Q: A loop tyrosine sits amid the binder's contacts on this target, a TonB C-terminal domain-containing protein.

Target: MLYAEAWARKIQLNMTFDMVREAAQKPHTDPLVTVAIRSDGSVESVTFVRPSGVPELDAAIRRIVQSQAPYPPFPPGLARDYDVVEIRRTWFFDMAVRLY

Starting minibinder: MYTVEIEDEDGNVTTLEFPAAEIFGNDDFFSRLARELGLEPGAWYYVRISNPDEPRSIDRRLRVRQ

What surrounds that tyrosine?

A: Target Tyr82 meets the binder's second helix, fourth strand and nearby loops. That strand also pairs with the target's backbone at Asp83, Val84 and Glu86. All structures and binding effects here are computed, not measured. Each mutant is compared with the reference, the best design so far.

Q: Binder Ser31, in the second helix, hydrogen-bonds to target Gly77 and Asp81. With phenylalanine in its place, which way would binding move?

A: Sharply downward, the prediction says. No reliable binding arrangement emerges, probably because the bulky ring cannot supply serine's side-chain hydrogen bonds.

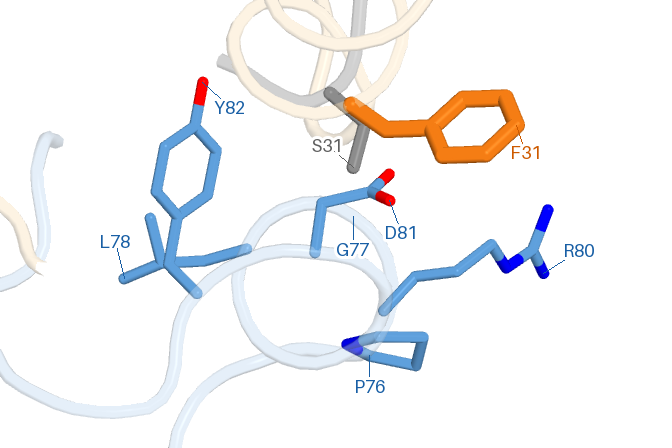
Phenylalanine (new, orange) in place of Ser31 (old, gray), with target Gly77 and Asp81 (blue). Throughout, dashed lines are the polar contacts of just the one model drawn; the description keeps to bonds found in a majority of the models.

Q: Binder Leu62 touches target Tyr82 and Val85, while loop residue Arg65 hydrogen-bonds to target Ser39, Ala79 and Asp81. How would you classify binding with methionine in place of Leu62 and phenylalanine in place of Arg65?

A: Predicted to decrease. Methionine adds contact with target Leu78, but phenylalanine loses the Ser39 and Ala79 bonds, which may cost more.

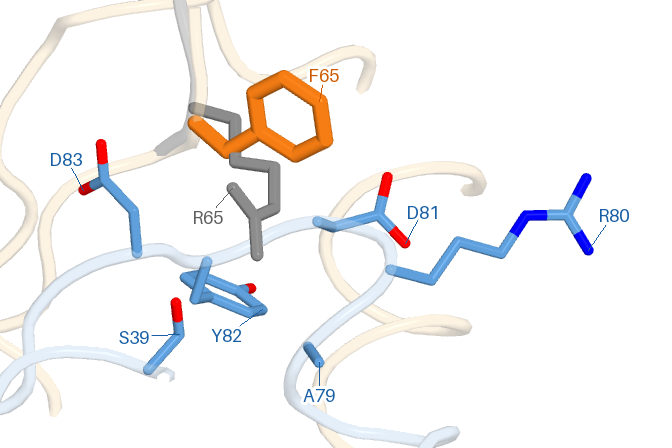
Phenylalanine in place of Arg65, with target Ser39 and Ala79.

Q: Binder Tyr46, in the third strand, has no steady contact, and Arg60 grazes target Leu2, Ala4, Glu5 and Glu86. Is a mutant with arginine in place of Tyr46 and glutamine in place of Arg60 tighter or looser?

A: Tighter, as modelled, and it becomes the reference. Glutamine brushes target Ala4, Val85 and Glu86, while arginine nears the like-charged target Arg88. These contacts don't explain the gain.

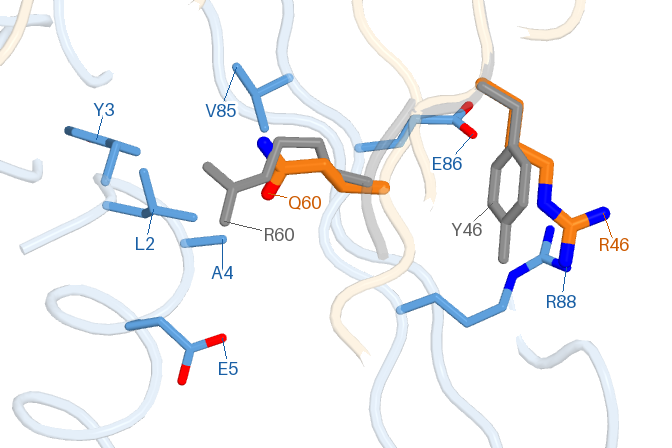
Glutamine in place of Arg60 and arginine in place of Tyr46, with target Ala4 and Arg88.

Q: Binder Ala34 meets target Asp81 and Tyr82, Trp44 meets target Val84 and Glu86, and Ile58 meets target Leu2. Are leucine, tyrosine and methionine in their respective places likely to strengthen binding?

A: Yes, by prediction, and all three join the reference. Leucine keeps alanine's partners, tyrosine keeps only Glu86, and methionine adds target Glu5. Binder Ile49 now touches target Leu2, as binder Phe24 lets go. Fuller packing may help, though this mutant cannot apportion credit.

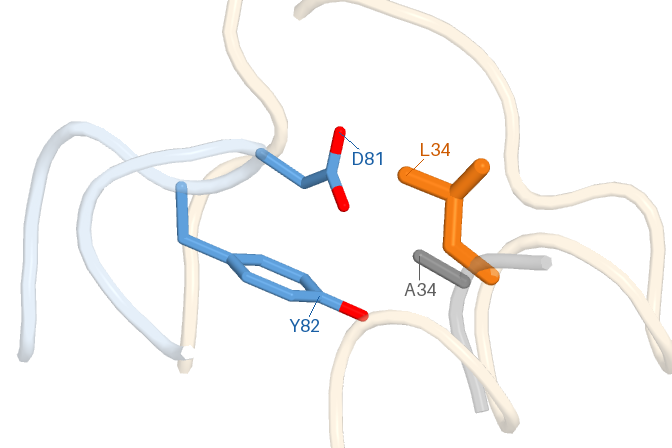
Leucine in place of Ala34, with target Asp81 and Tyr82.

Q: Binder loop residue Asp27 skims target Gly77, and Arg65 bonds to target Ser39, Ala79 and Asp81. Where would binding go with arginine in place of Asp27 and tyrosine in place of Arg65?

A: Steeply downward, as computed, leaving the binder's placement uncertain. Losing Arg65's side-chain bonds may contribute.

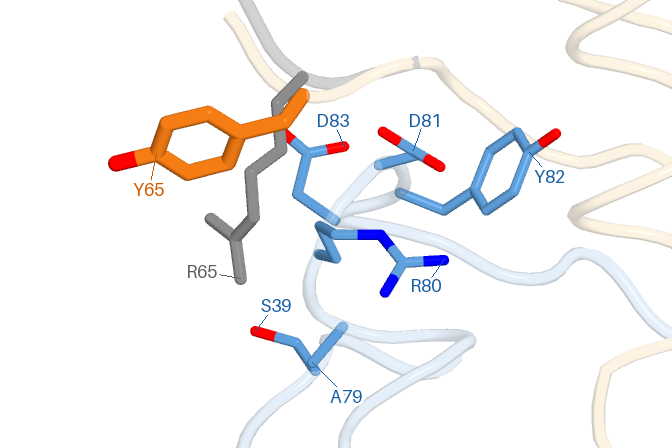
Tyrosine in place of Arg65, with target Ser39 and Asp81.

Q: Binder Arg56 grazes target Glu5, Arg61 forms a salt bridge with target Glu86, and Arg63 with target Glu44 and Asp83. How would you classify binding with lysine, serine and glutamine in their respective places?

A: Greatly decreased in the prediction, with no dependable complex. Removing two positive charges that face acidic residues is the likely cause.

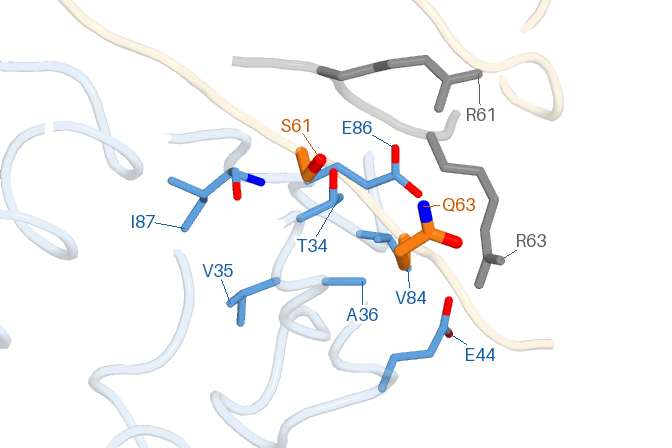
Glutamine in place of Arg63 and serine in place of Arg61, overlaid on the reference pose, with target Glu44 and Glu86.

Q: On the binder's fourth strand, Met58 touches target Leu2 and Glu5, and Val64 touches target Tyr82. Tighter or looser with histidine in place of Met58 and tyrosine in place of Val64?

A: Predicted to be much looser. The new contacts are uncertain, but either ring may fit poorly.

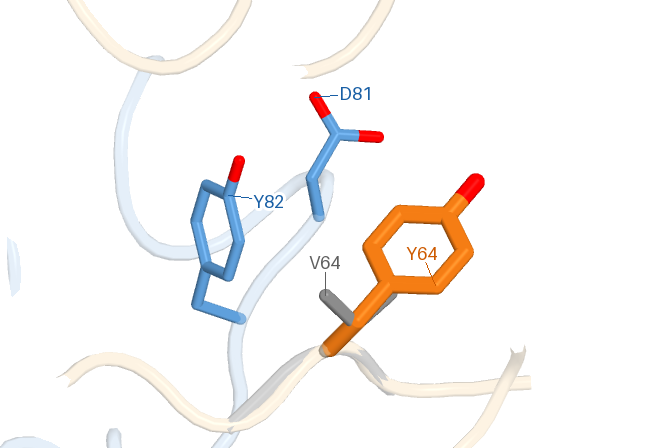
Tyrosine in place of Val64, with target Asp81 and Tyr82.

Q: Binder Ile49 and Met58 both rest against target Leu2. Are glycine in place of Ile49 and asparagine in place of Met58 likely to strengthen binding?

A: No, far weaker binding is expected, and no convincing complex forms. Both remove hydrophobic surface, and glycine may also loosen the third strand.

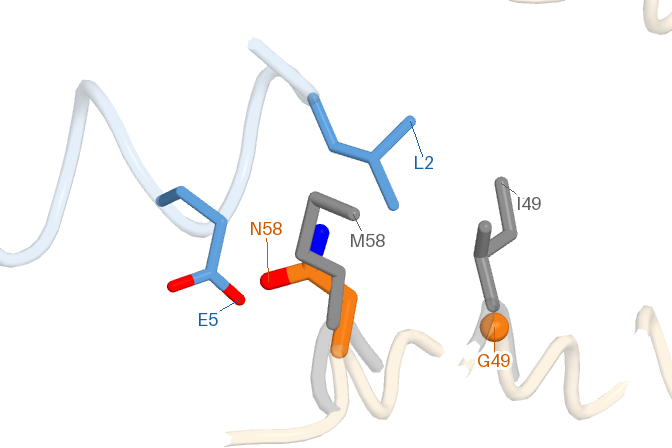
Asparagine in place of Met58 and glycine in place of Ile49, overlaid on the reference pose, with target Leu2 and Glu5.

Q: Binder Met58 contacts target Leu2 and Glu5, Arg61 target Glu86, and Val64 target Tyr82. With leucine, glycine and phenylalanine in their respective places, which way would binding move?

A: Far downward, in the model. The binder sits differently: leucine keeps only Glu5, glycine bonds to target Arg88's backbone, and phenylalanine touches target Leu78, Tyr82 and Val85. The lost salt bridge may outweigh the added packing.

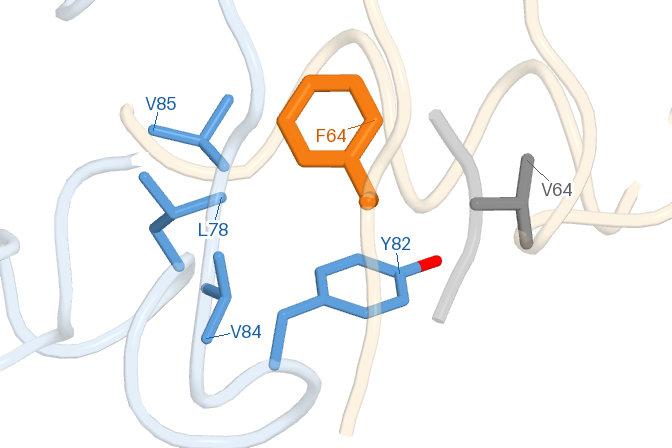
Phenylalanine in place of Val64, with the old binder overlaid on the new pose, beside target Leu78, Tyr82 and Val85.

Q: How would you classify binding with just isoleucine in place of Met58, which lies against target Leu2 and Glu5?

A: Decreased, as computed. Isoleucine touches both, but binder Ile49 and Gln60 lose contact with Leu2. This reversal isolates a benefit of methionine, whose flexible, unbranched chain may let its neighbours settle.

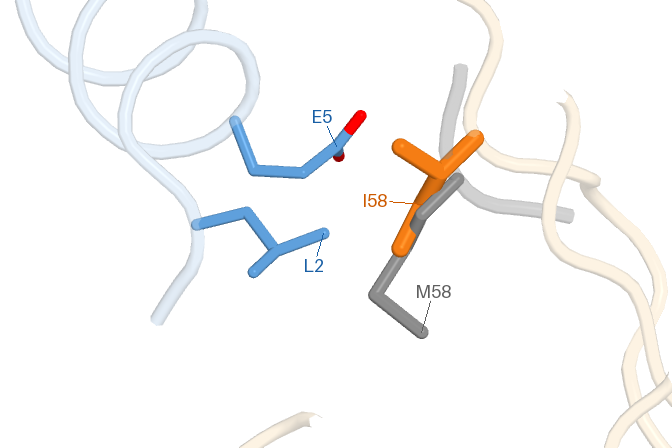
Isoleucine in place of Met58, with target Leu2 and Glu5.

Q: Binder Ile49 and Met58 cover target Leu2, and Leu62 nestles among target Leu78, Tyr82 and Val85. Tighter or looser with glutamate, glutamine and valine in their respective places?

A: Far looser, by prediction, with no trustworthy placement. Polar groups probably suit Leu2 poorly, and valine may be too short for its hydrophobic patch.

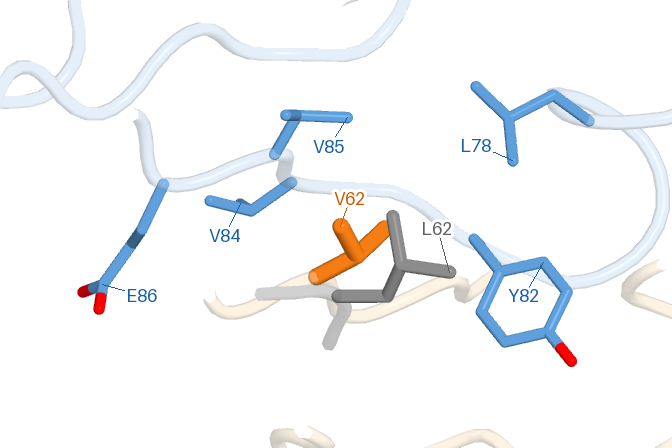
Valine in place of Leu62, overlaid on the reference pose, with target Leu78, Tyr82 and Val85.

Q: Binder Phe30 touches target Leu2, Leu78 and Tyr82, Gln60 bonds to the target backbone at Tyr3 and Ala4, and Arg63 bridges target Glu44 and Asp83. Are tyrosine, isoleucine and methionine in their respective places likely to strengthen binding?

A: No, predicted binding falls heavily and the arrangement is unresolved. Isoleucine and methionine cannot keep those polar links, and tyrosine may bury a hydroxyl.

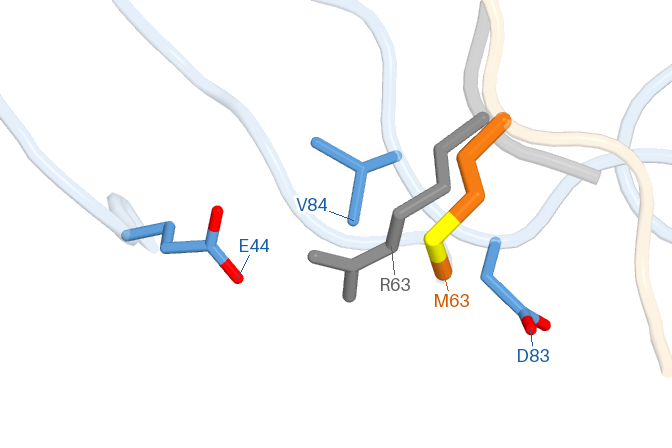
Methionine in place of Arg63, with target Glu44 and Asp83.

Q: Binder loop residue Ser57 only brushes target Glu5. Where would binding go with glutamate in its place?

A: Probably nowhere; the prediction stays about flat and serine remains. Glutamate finds no steady partner, suggesting a peripheral position.

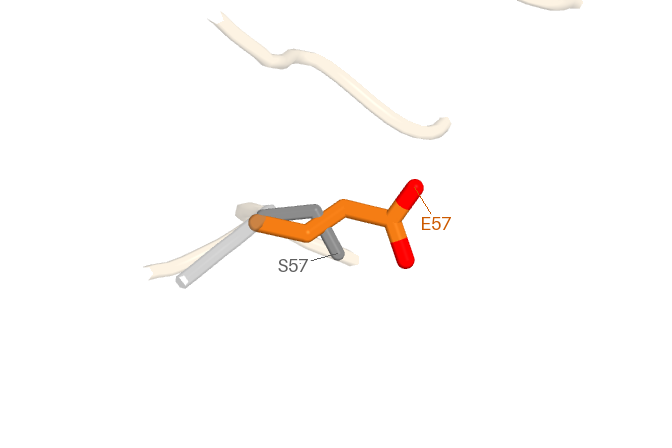
Glutamate in place of Ser57, with no target residue near enough to draw.

Q: How would you classify binding with isoleucine in place of Arg63, the partner of target Glu44, Asp83 and Val84?

A: Predicted to decrease greatly, with no reliable docking. This lone mutation shows that Arg63 matters, probably through its two salt bridges.

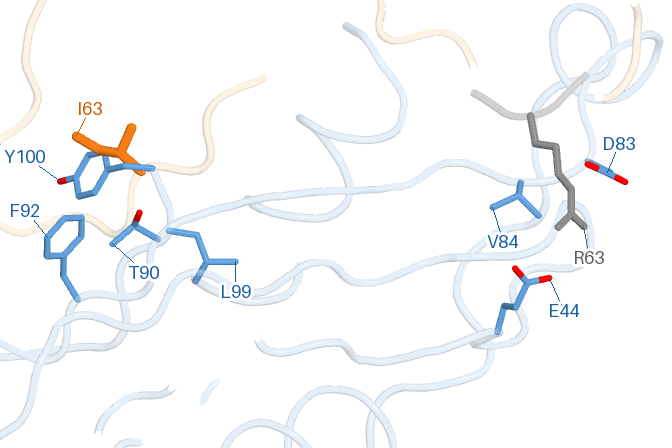
Isoleucine in place of Arg63, overlaid on the reference pose, with target Glu44, Asp83 and Val84.

Q: Binder Phe24 grazes target Met1, Gln60 touches target Leu2, Ala4 and Val85, and Leu62 meets target Leu78, Tyr82 and Val85. Tighter or looser with leucine, arginine and alanine in their respective places?

A: Much looser, as modelled, and the interface is ill-defined. Alanine plausibly leaves a hydrophobic gap, though the other mutations may contribute.

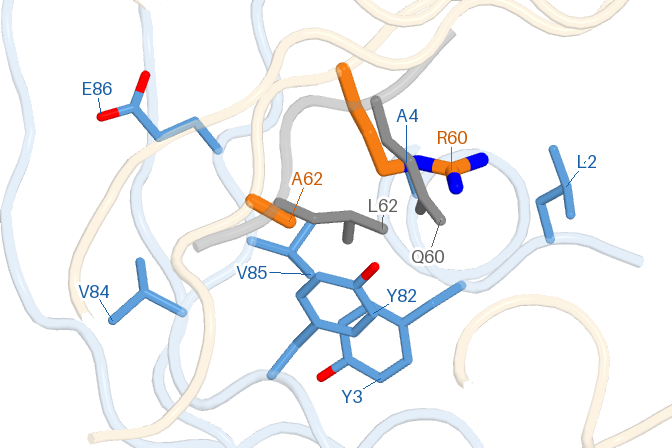
Arginine in place of Gln60 and alanine in place of Leu62, with target Ala4, Tyr82 and Val85.

Q: Binder loop residue Leu39 hardly reaches target Tyr82. Is phenylalanine in its place likely to strengthen binding?

A: Yes, a gain is predicted, and it joins the reference. The larger ring rests against Tyr82, probably covering it better. Binder Asp27 also gains contacts with target Pro75 and Gly77, while binder Phe24 replaces Ile49 and Gln60 against target Leu2.

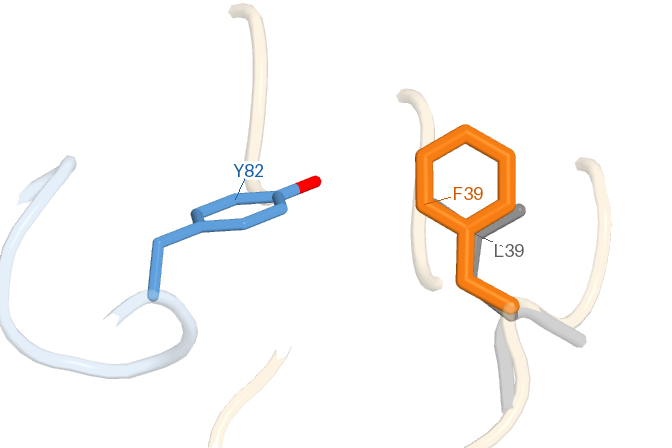
Phenylalanine in place of Leu39, with target Tyr82.

Q: Which design comes out best?

A: The one carrying Leu34, Phe39, Tyr44, Arg46, Met58 and Gln60. Its interface is confidently modelled, and its predicted binding is far better than at the start.

Final sequence: MYTVEIEDEDGNVTTLEFPAAEIFGNDDFFSRLLRELGFEPGAYYRVRISNPDEPRSMDQRLRVRQ

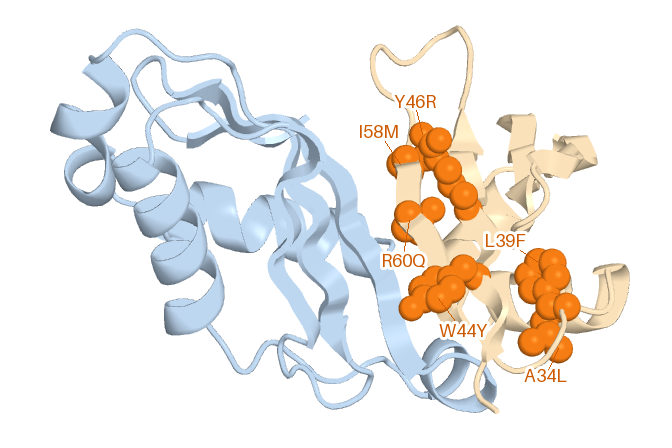
The final complex, with the target pale blue, the binder pale orange and the changed side chains as orange spheres.

Q: What does this target want from a binder?

A: The predictions favor hydrophobic cover around target Tyr82, from binder Phe30, Leu34, Leu62, Val64 and an aromatic ring at position 39. They favor a paired strand with Arg61 and Arg63 facing the target's acidic residues, flexible Met58 beside target Leu2, and hydrogen bonds from binder Ser31 and Arg65. Single mutations support the choices at binder positions 31, 39, 58 and 63; the rest relies on contacts and combined mutations.

The predictions argue against a bulky ring at binder position 31 and against removing the arginine at 63. Less certainly, they disfavor losing Arg61, rings at 64 or 65, a shorter side chain at 62, and polar residues at 49 or 58.